# A nanobody against HhA, side chain by side chain

Let's begin with an aspartate. It sits on a helix of the bacterial protein HhA, where several hydrogen bonds from our starting nanobody converge on it. Everything here, structures and outcomes alike, is a model's prediction, and experiments might tell a different story.

Our target, HhA: MIHLFSAGIKMAKTKQEWLYQLRRCSSVNTLEKIIHKNRDSLLNSERESFNSAADHRLAELITGKLYDRIPKEIWKYVR

Our starting nanobody, numbered sequentially rather than by an antibody scheme: QVQLQESGGGLVQAGDSLRLSCAASGRTSSLYAMGWFRQAPGKEREFVAASLLSTYYADSVKGRFTISRNNAKNTVYLQMNSLKPEDTAVYYCVAGSRPSWFRLRSGPDSLYWGQGTQVTVSS

The predicted pose of the binder on its target:
């Protein structure tokens, strides 16, 4: 892990780093609590990465499958 | 318990822009996702864009269409730029809870659908 404090920069977590953490969560209820807890505390620079990871993990928990890319696998067609 | 009303469709020329709107009313507090599907004549209804916590786009519209949402008004918008004849379709607003959106199914947890708005792009 590269630490950038000596350069005066703190790196925001990526979507994949957030998804890694959220994959420890095994239920929709627990994930919803984590989303609520982080709603007001996230840096603006992290908000999109967290939101994308949370959507991704919600999809996995609800469908019971792990995904690399959510939109192509779930939402291509609706009957 | 939720009603969706689309507006903004019409006839335009290739290269033009158009903005669709969809307002949700009723029991909107459970809505997680709002988005757009479209259906061209003789084709299946296909995903266009969705606003969940983040935003998502079909590959065919990425870079041309932008979805946005005003949660205070329970309204989702689709800004469609650089329109092509292939974009001609009925555009349906869709909304749902977490389970209904990710399962994309009918029944008690089904998605809510608008009546659709026609977008026609002439060459």
């Amino acid at each position: 892990m590269i630490h950038l404090f000596s350069a005066g920069i703190k790196m925001a977590k990526t979507k994949q780093e957030w998804l890694y953490q959220l994959r420890r969560c095994s239920s929709v209820n627990t994930l919803e609590k984590i989303i609520h807890k982080n709603r007001d505390s996230l840096l603006n620079s992290e908000r999109e990465s967290f939101n994308s990871a949370a959507d991704h993990r919600l999809a996995e928990l609800i469908t019971g499958k792990l995904y690399d890319r959510i939109p192509k696998e779930i939402w291509k067609y609706v009957r | 318990q939720v009603q969706l009303q689309e507006s903004g469709g019409g006839l335009v020329q290739a290269g033009d822009s158009l903005r669709l709107s969809c307002a949700a009313s009723g029991r909107t507090s459970s809505l997680y996702a709002m988005g757009w599907f479209r259906q061209a004549p003789g084709k299946e209804r296909e995903f266009v864009a969705a606003s969940l916590l983040s935003t998502y786009y079909a590959d065919s519209v990425k870079g041309r269409f932008t979805i946005s949402r005003n949660n205070a008004k329970n309204t989702v918008y689709l800004q469609m730029n650089s329109l092509k004849p292939e974009d001609t379709a009925v555009y349906y607003c869709v909304a749902g809870s977490r389970p209904s959106w990710f399962r994309l199914r009918s029944g008690p947890d089904s998605l809510y659908w608008g009546q659709g708005t026609q977008v026609t792009v002439s060459s």

That aspartate is HhA's Asp55, and the binder reaches it with Tyr32 of CDR1 and residues of CDR2. CDR3 covers the target's Leu58, Ile62 and Trp75, while the framework lies against its tail. We compare each mutant with the incumbent, the best design so far.

## The helical face

The interface after R98F+R103K is predicted to be more stable. The binder's Arg98 forms a salt bridge with HhA's Glu32. Phe98 gives that up, but stays against Glu32 and Leu58 and adds Val28, Leu31 and Ile35, a hydrophobic patch that should suit an aromatic ring. The binder's Lys103 still touches the target's Ile62, without arginine's hydrogen bond to its backbone. We can't divide the credit, and both mutations enter the incumbent.

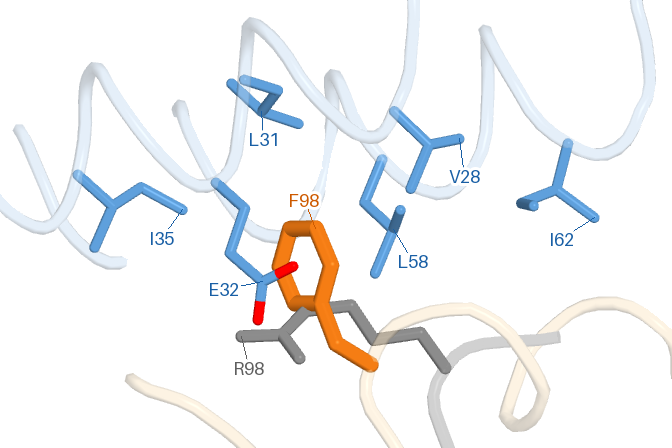
R98F beside HhA's Val28, Leu31, Glu32, Ile35 and Leu58, with the old side chain gray, the new one orange and target residues blue. Only one of the repeated predictions is pictured each time, with dashes for its possible hydrogen bonds; a bond that most other predictions lack is treated as absent in the text.

Our summary for L53Y: a predicted setback. Leu53, in CDR2, rests on HhA's Ile35, Asn51 and Asp55, and its backbone hydrogen-bonds to Asp55. With tyrosine the nanobody docks differently, and this residue meets the target's Asn29, Glu32 and Lys33. Perhaps the ring is awkward in leucine's space.

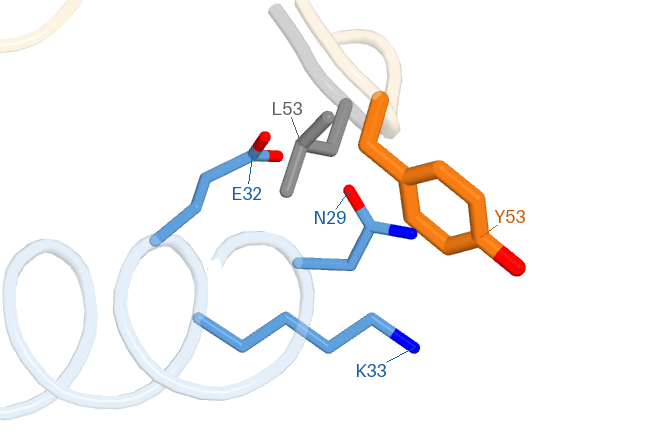
L53Y with HhA's Asn29, Glu32 and Lys33, the old binder laid onto the mutant's pose.

Per the model, L53Y+L104R probably impairs recognition of the target. This time Tyr53 stays in place and also reaches HhA's Arg39, Ala54 and Leu58. But the binder's Phe98 loses the target's Leu31 and Ile35, so the ring may be crowding a neighbor. In CDR3, Arg104 only grazes the target's Tyr77, on which leucine rests.

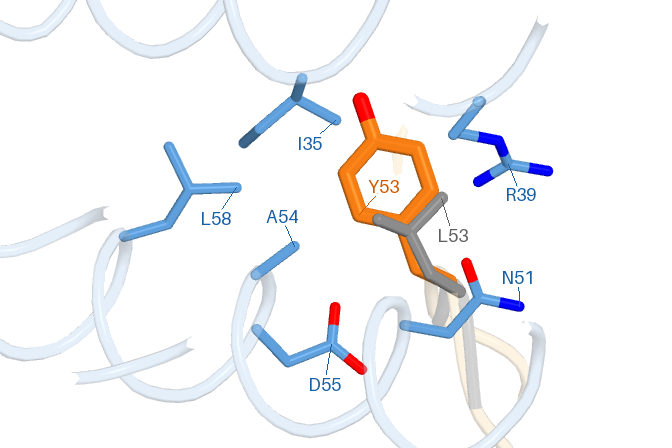
L53Y among HhA's Ile35, Arg39, Asn51, Ala54, Asp55 and Leu58.

With F98Y+P99W, the modelled interface is plausibly less stable. The binder's Tyr98 hydrogen-bonds to HhA's Glu32 but lets go of Leu31 and Ile35. Next door, Trp99 lies against the target's Val28 and Ile62, which proline merely brushes. Those gains apparently don't repay the lost hydrophobic packing.

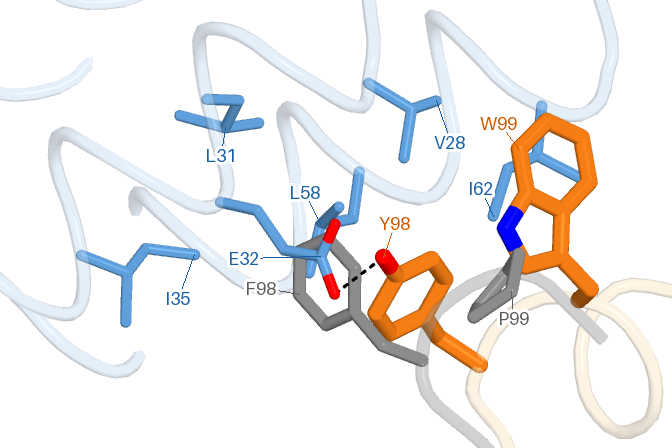
F98Y+P99W with HhA's Val28, Leu31, Glu32, Ile35, Leu58 and Ile62.

## Around Asp55

For Y32I, the prediction is a large setback. The binder's Tyr32 hydrogen-bonds to Asp55 and leans on HhA's Leu58. Isoleucine, shorter and without a hydroxyl, keeps no lasting contact. The binder's Phe98 also comes away from the target's Val28, Leu31 and Glu32, suggesting that the tyrosine helps position CDR3.

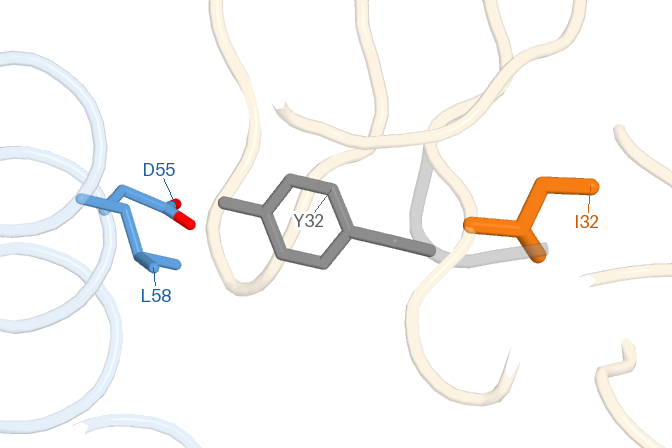
Y32I beside HhA's Asp55 and Leu58.

According to the model, S54N+Y56G probably impairs recognition severely. In the incumbent's CDR2, Ser54 hydrogen-bonds to HhA's Glu48, while Tyr56 bonds to Asp55 and touches Trp75. Both hydroxyls are now gone, along with the ring. The mutant has no reliable placement, so we can't say which loss matters more.

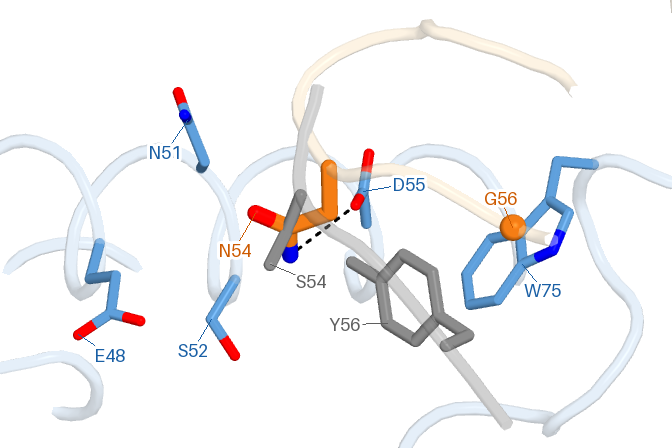
S54N+Y56G with HhA's Glu48, Asn51, Ser52, Asp55 and Trp75.

After L52A+L104F, we expect a much less stable interface. The binder's Leu52 spans HhA's Asp55 and Trp75, whereas alanine hardly reaches Asp55. Phe104 adds the target's Val78 to leucine's contact with Tyr77, but the nanobody shifts, and its Phe102 loses HhA's Leu58 and Ile62. A gap left by alanine could be responsible, though the ring may contribute.

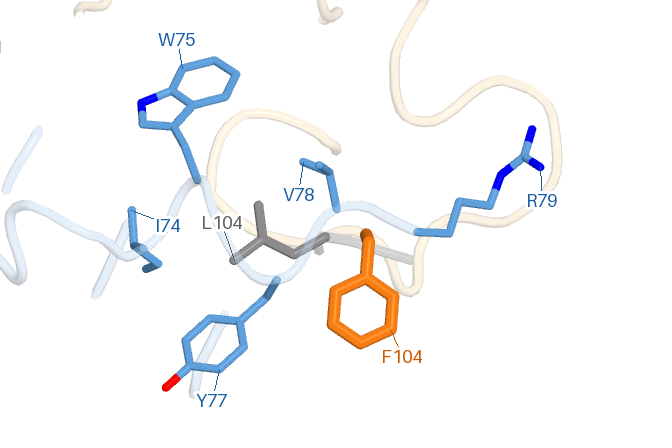
L104F beside HhA's Ile74, Trp75, Tyr77, Val78 and Arg79.

L53N+S106W sums up as a major predicted setback. Asparagine puts a polar amide where the binder's Leu53 covers HhA's Ile35, and tryptophan adds bulk at a CDR3 position with no regular target contact. Either might do harm, and the model offers no dependable pose to examine.

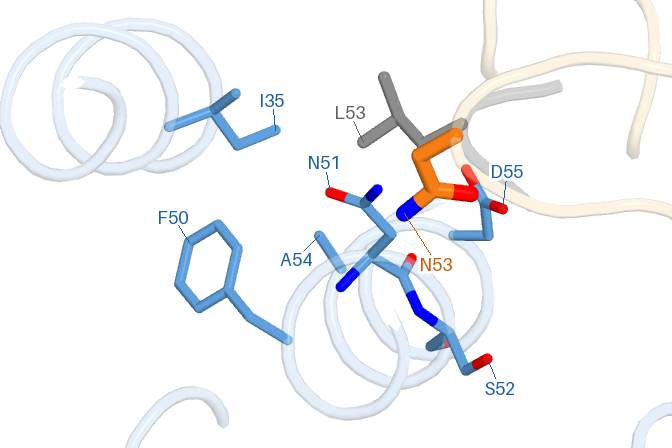
L53N laid onto the incumbent's pose, near HhA's Ile35, Asn51, Ala54 and Asp55.

## CDR3, from the helices to the tail

Per the model, P99L+L104G probably weakens recognition. The binder's Leu99 settles on HhA's Ile62, but Gly104 gives up the target's Tyr77 and just skims Arg79. Farther away, the binder's Tyr32 loses its hold on Asp55 and Leu58. Two changes in backbone flexibility may have unsettled the neighboring loop.

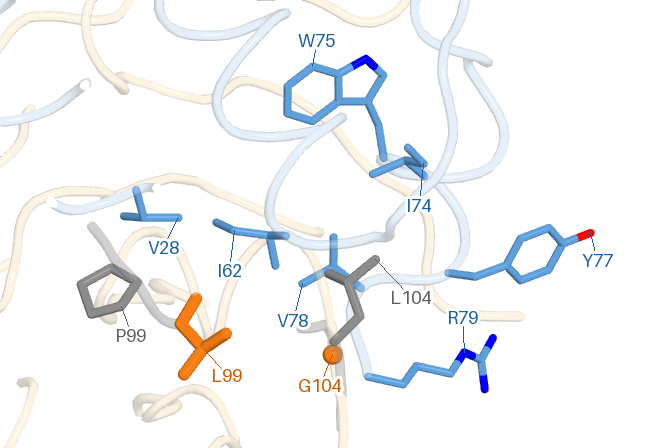
P99L+L104G with HhA's Val28, Ile62, Tyr77, Val78 and Arg79.

The interface after L104R alone is plausibly more stable in the model. Arginine keeps leucine's contact with HhA's Tyr77 and extends to Arg79. Its long chain seems to supply packing, since no salt bridge appears. The binder's Ala50, Trp101 and Phe102 also pick up the target's Trp75, Val78 and Tyr77, respectively. L104R joins the incumbent, and Tyr53 becomes the likelier culprit in their earlier pairing.

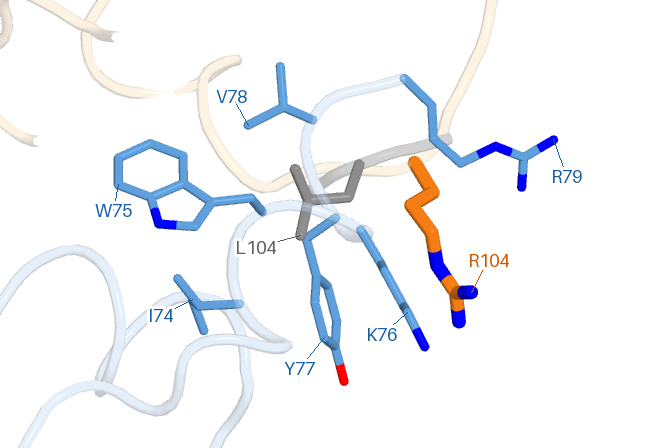
L104R beside HhA's Trp75, Lys76, Tyr77, Val78 and Arg79.

Our summary for F98Y alone: a large predicted setback. Of the target patch beneath the binder's Phe98, tyrosine retains just Leu58, and the binder's Phe102 loses HhA's Trp75 and Tyr77. Both mutants with Tyr98 surrender the target's Leu31 and Ile35, so I infer that a hydroxyl fits poorly there.

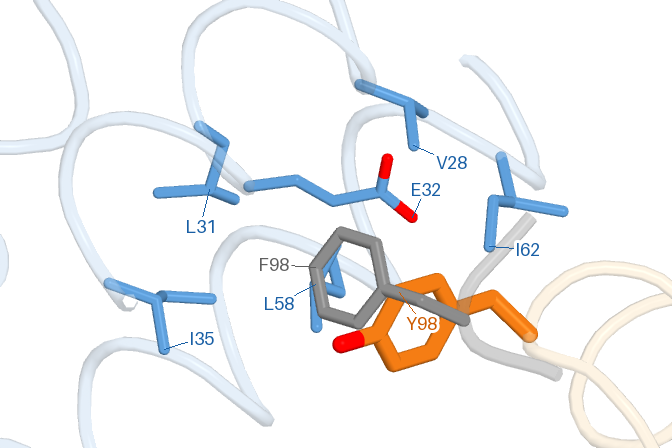
F98Y with HhA's Val28, Leu31, Glu32, Ile35, Leu58 and Ile62.

## CDR2 and its neighbors

The model suggests that L52R+L53F greatly impairs recognition. The binder's Arg52 forms a salt bridge with Asp55 and reaches HhA's Val78, but leaves Trp75. Phe53 still covers the target's Ile35 and Asn51, without leucine's backbone hydrogen bonds to Asn51 and Asp55. The nanobody slides, and its Tyr32 loses Asp55 too. The salt bridge seems a poor trade for that network.

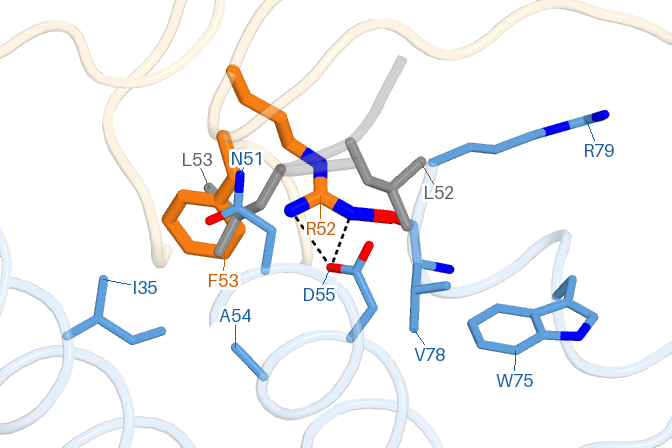
L52R+L53F with HhA's Ile35, Asn51, Asp55, Trp75 and Val78.

The interface after L53G+R104F is predicted to be far less stable. Glycine removes the binder side chain covering HhA's Ile35, and phenylalanine replaces the arginine lying along the target's Tyr77 and Arg79. No trustworthy pose emerges, so the contacts can't settle the cause.

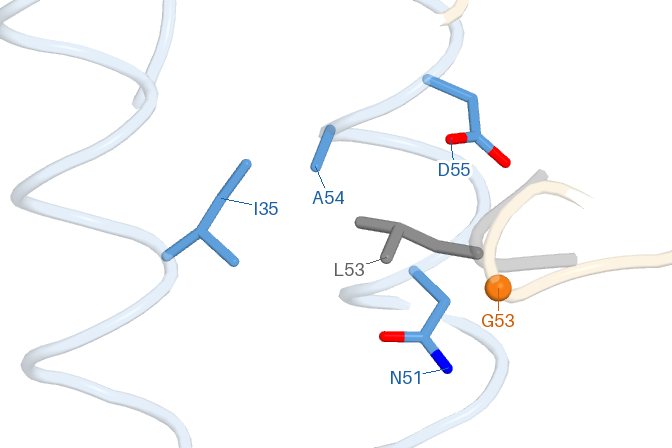
L53G laid onto the incumbent's pose, beside HhA's Ile35, Asn51, Ala54 and Asp55.

For Y56V+P99I, the computed result is a large setback. The binder's Val56 keeps HhA's Trp75 but cannot offer tyrosine's hydrogen bond to Asp55. The binder's Ser54 gains a bond to Asp55 while losing the target's Glu48. Ile99, like proline, makes only glancing contact, so I suspect the missing tyrosine, though this pair can't prove it.

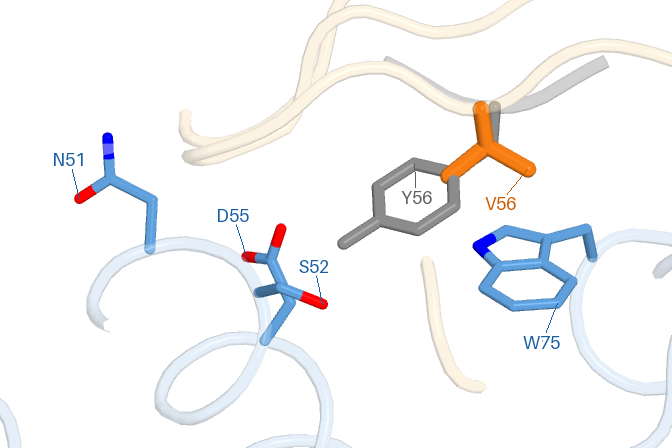
Y56V beside HhA's Asn51, Ser52, Asp55 and Trp75.

Per the model, L52I+L53V probably damages recognition badly. These binder side chains remain hydrophobic, but both now branch next to the backbone, where the two leucines lie against Asp55. That may distort CDR2, although without a credible pose it remains a guess.

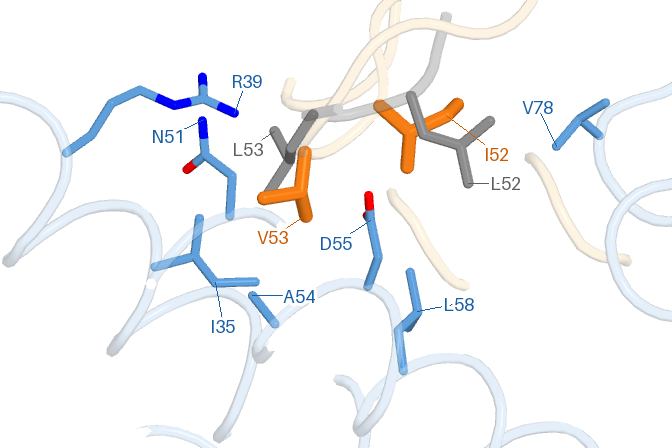
L52I+L53V with HhA's Ile35, Asn51, Ala54, Asp55 and Leu58.

## Along the length of CDR3

With P99G+L111P, the predicted interface is plausibly more stable. The binder's Gly99, like proline, hardly touches HhA, and Pro111 keeps leucine's contacts with the target's Val78 and Arg79. The changes lie elsewhere: the binder's Lys103 leaves the target's Ile62 and forms a backbone-to-backbone hydrogen bond with Tyr77, while the binder's Arg104 takes over Ile62. Loosening one point in the loop and stiffening another may improve its fit. Both mutations enter the incumbent, with neither tested alone.

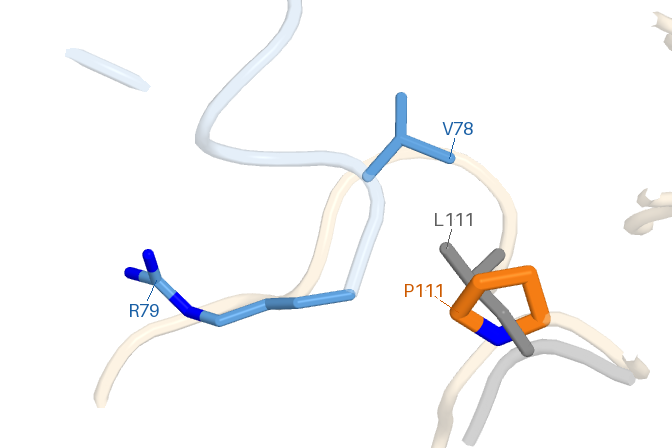
L111P beside HhA's Val78 and Arg79.

Our summary for L52R+F102Y: a large predicted setback. The binder's Phe102 nestles among HhA's Leu58, Ile62, Ile74, Trp75, Tyr77 and Val78, where a hydroxyl could be costly to bury. Arginine again displaces the binder's Leu52 from between Asp55 and Trp75. The model finds no convincing pose, and either mutation could be responsible.

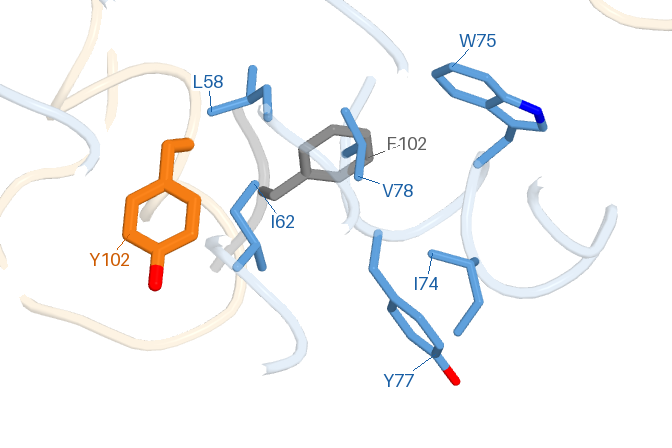
F102Y among HhA's Leu58, Ile62, Ile74, Trp75, Tyr77 and Val78.

## What HhA asks of a binder

Our best design carries R98F+P99G+R103K+L104R+L111P. It has a confidently modelled interface and is predicted to bind far better than the starting nanobody.

Here is its sequence: QVQLQESGGGLVQAGDSLRLSCAASGRTSSLYAMGWFRQAPGKEREFVAASLLSTYYADSVKGRFTISRNNAKNTVYLQMNSLKPEDTAVYYCVAGSFGSWFKRRSGPDSPYWGQGTQVTVSS

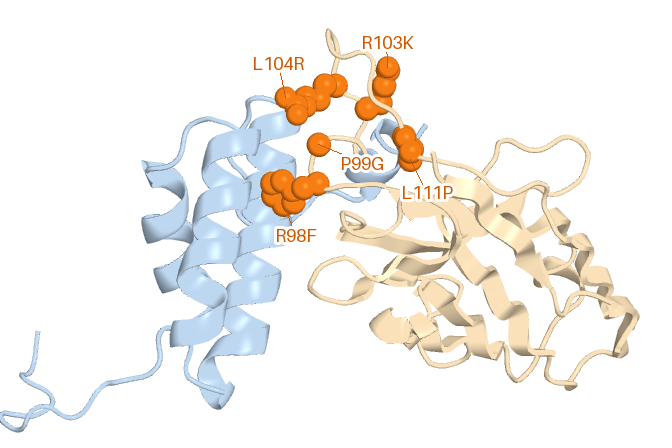
The whole final complex, with HhA pale blue, the nanobody pale orange and side chains that differ from the start as orange spheres.

Around HhA's Asp55, the predictions favor keeping the original network. The binder's Tyr32 and Tyr56 supply side-chain hydrogen bonds, and the backbone of its Leu53 and Ser54 supplies more. That serine also bonds to the target's Glu48, and the binder's Asp59 pairs with the target's Lys72. Leucine is favored at binder positions 52 and 53, though most alternatives come paired with another mutation.

On the hydrophobic surfaces, the predictions favor plain aromatic rings: the binder's Phe98 over HhA's Val28, Leu31, Ile35 and Leu58, and its Phe102 between the target's Ile62 and Trp75. Toward the tail, they favor the CDR3 that combines Arg104 with Gly99, Lys103 and Pro111, while the framework's Phe37, Phe47 and Trp113 help cover HhA's Trp75, Val78 and Arg79.

They argue against a hydroxyl on binder residue 98, against stripping the tyrosines from around Asp55, and against reshaping the CDR2 leucines. Be wary of any new contact, even a salt bridge, that costs the binder its neighboring hydrogen bonds or hydrophobic packing.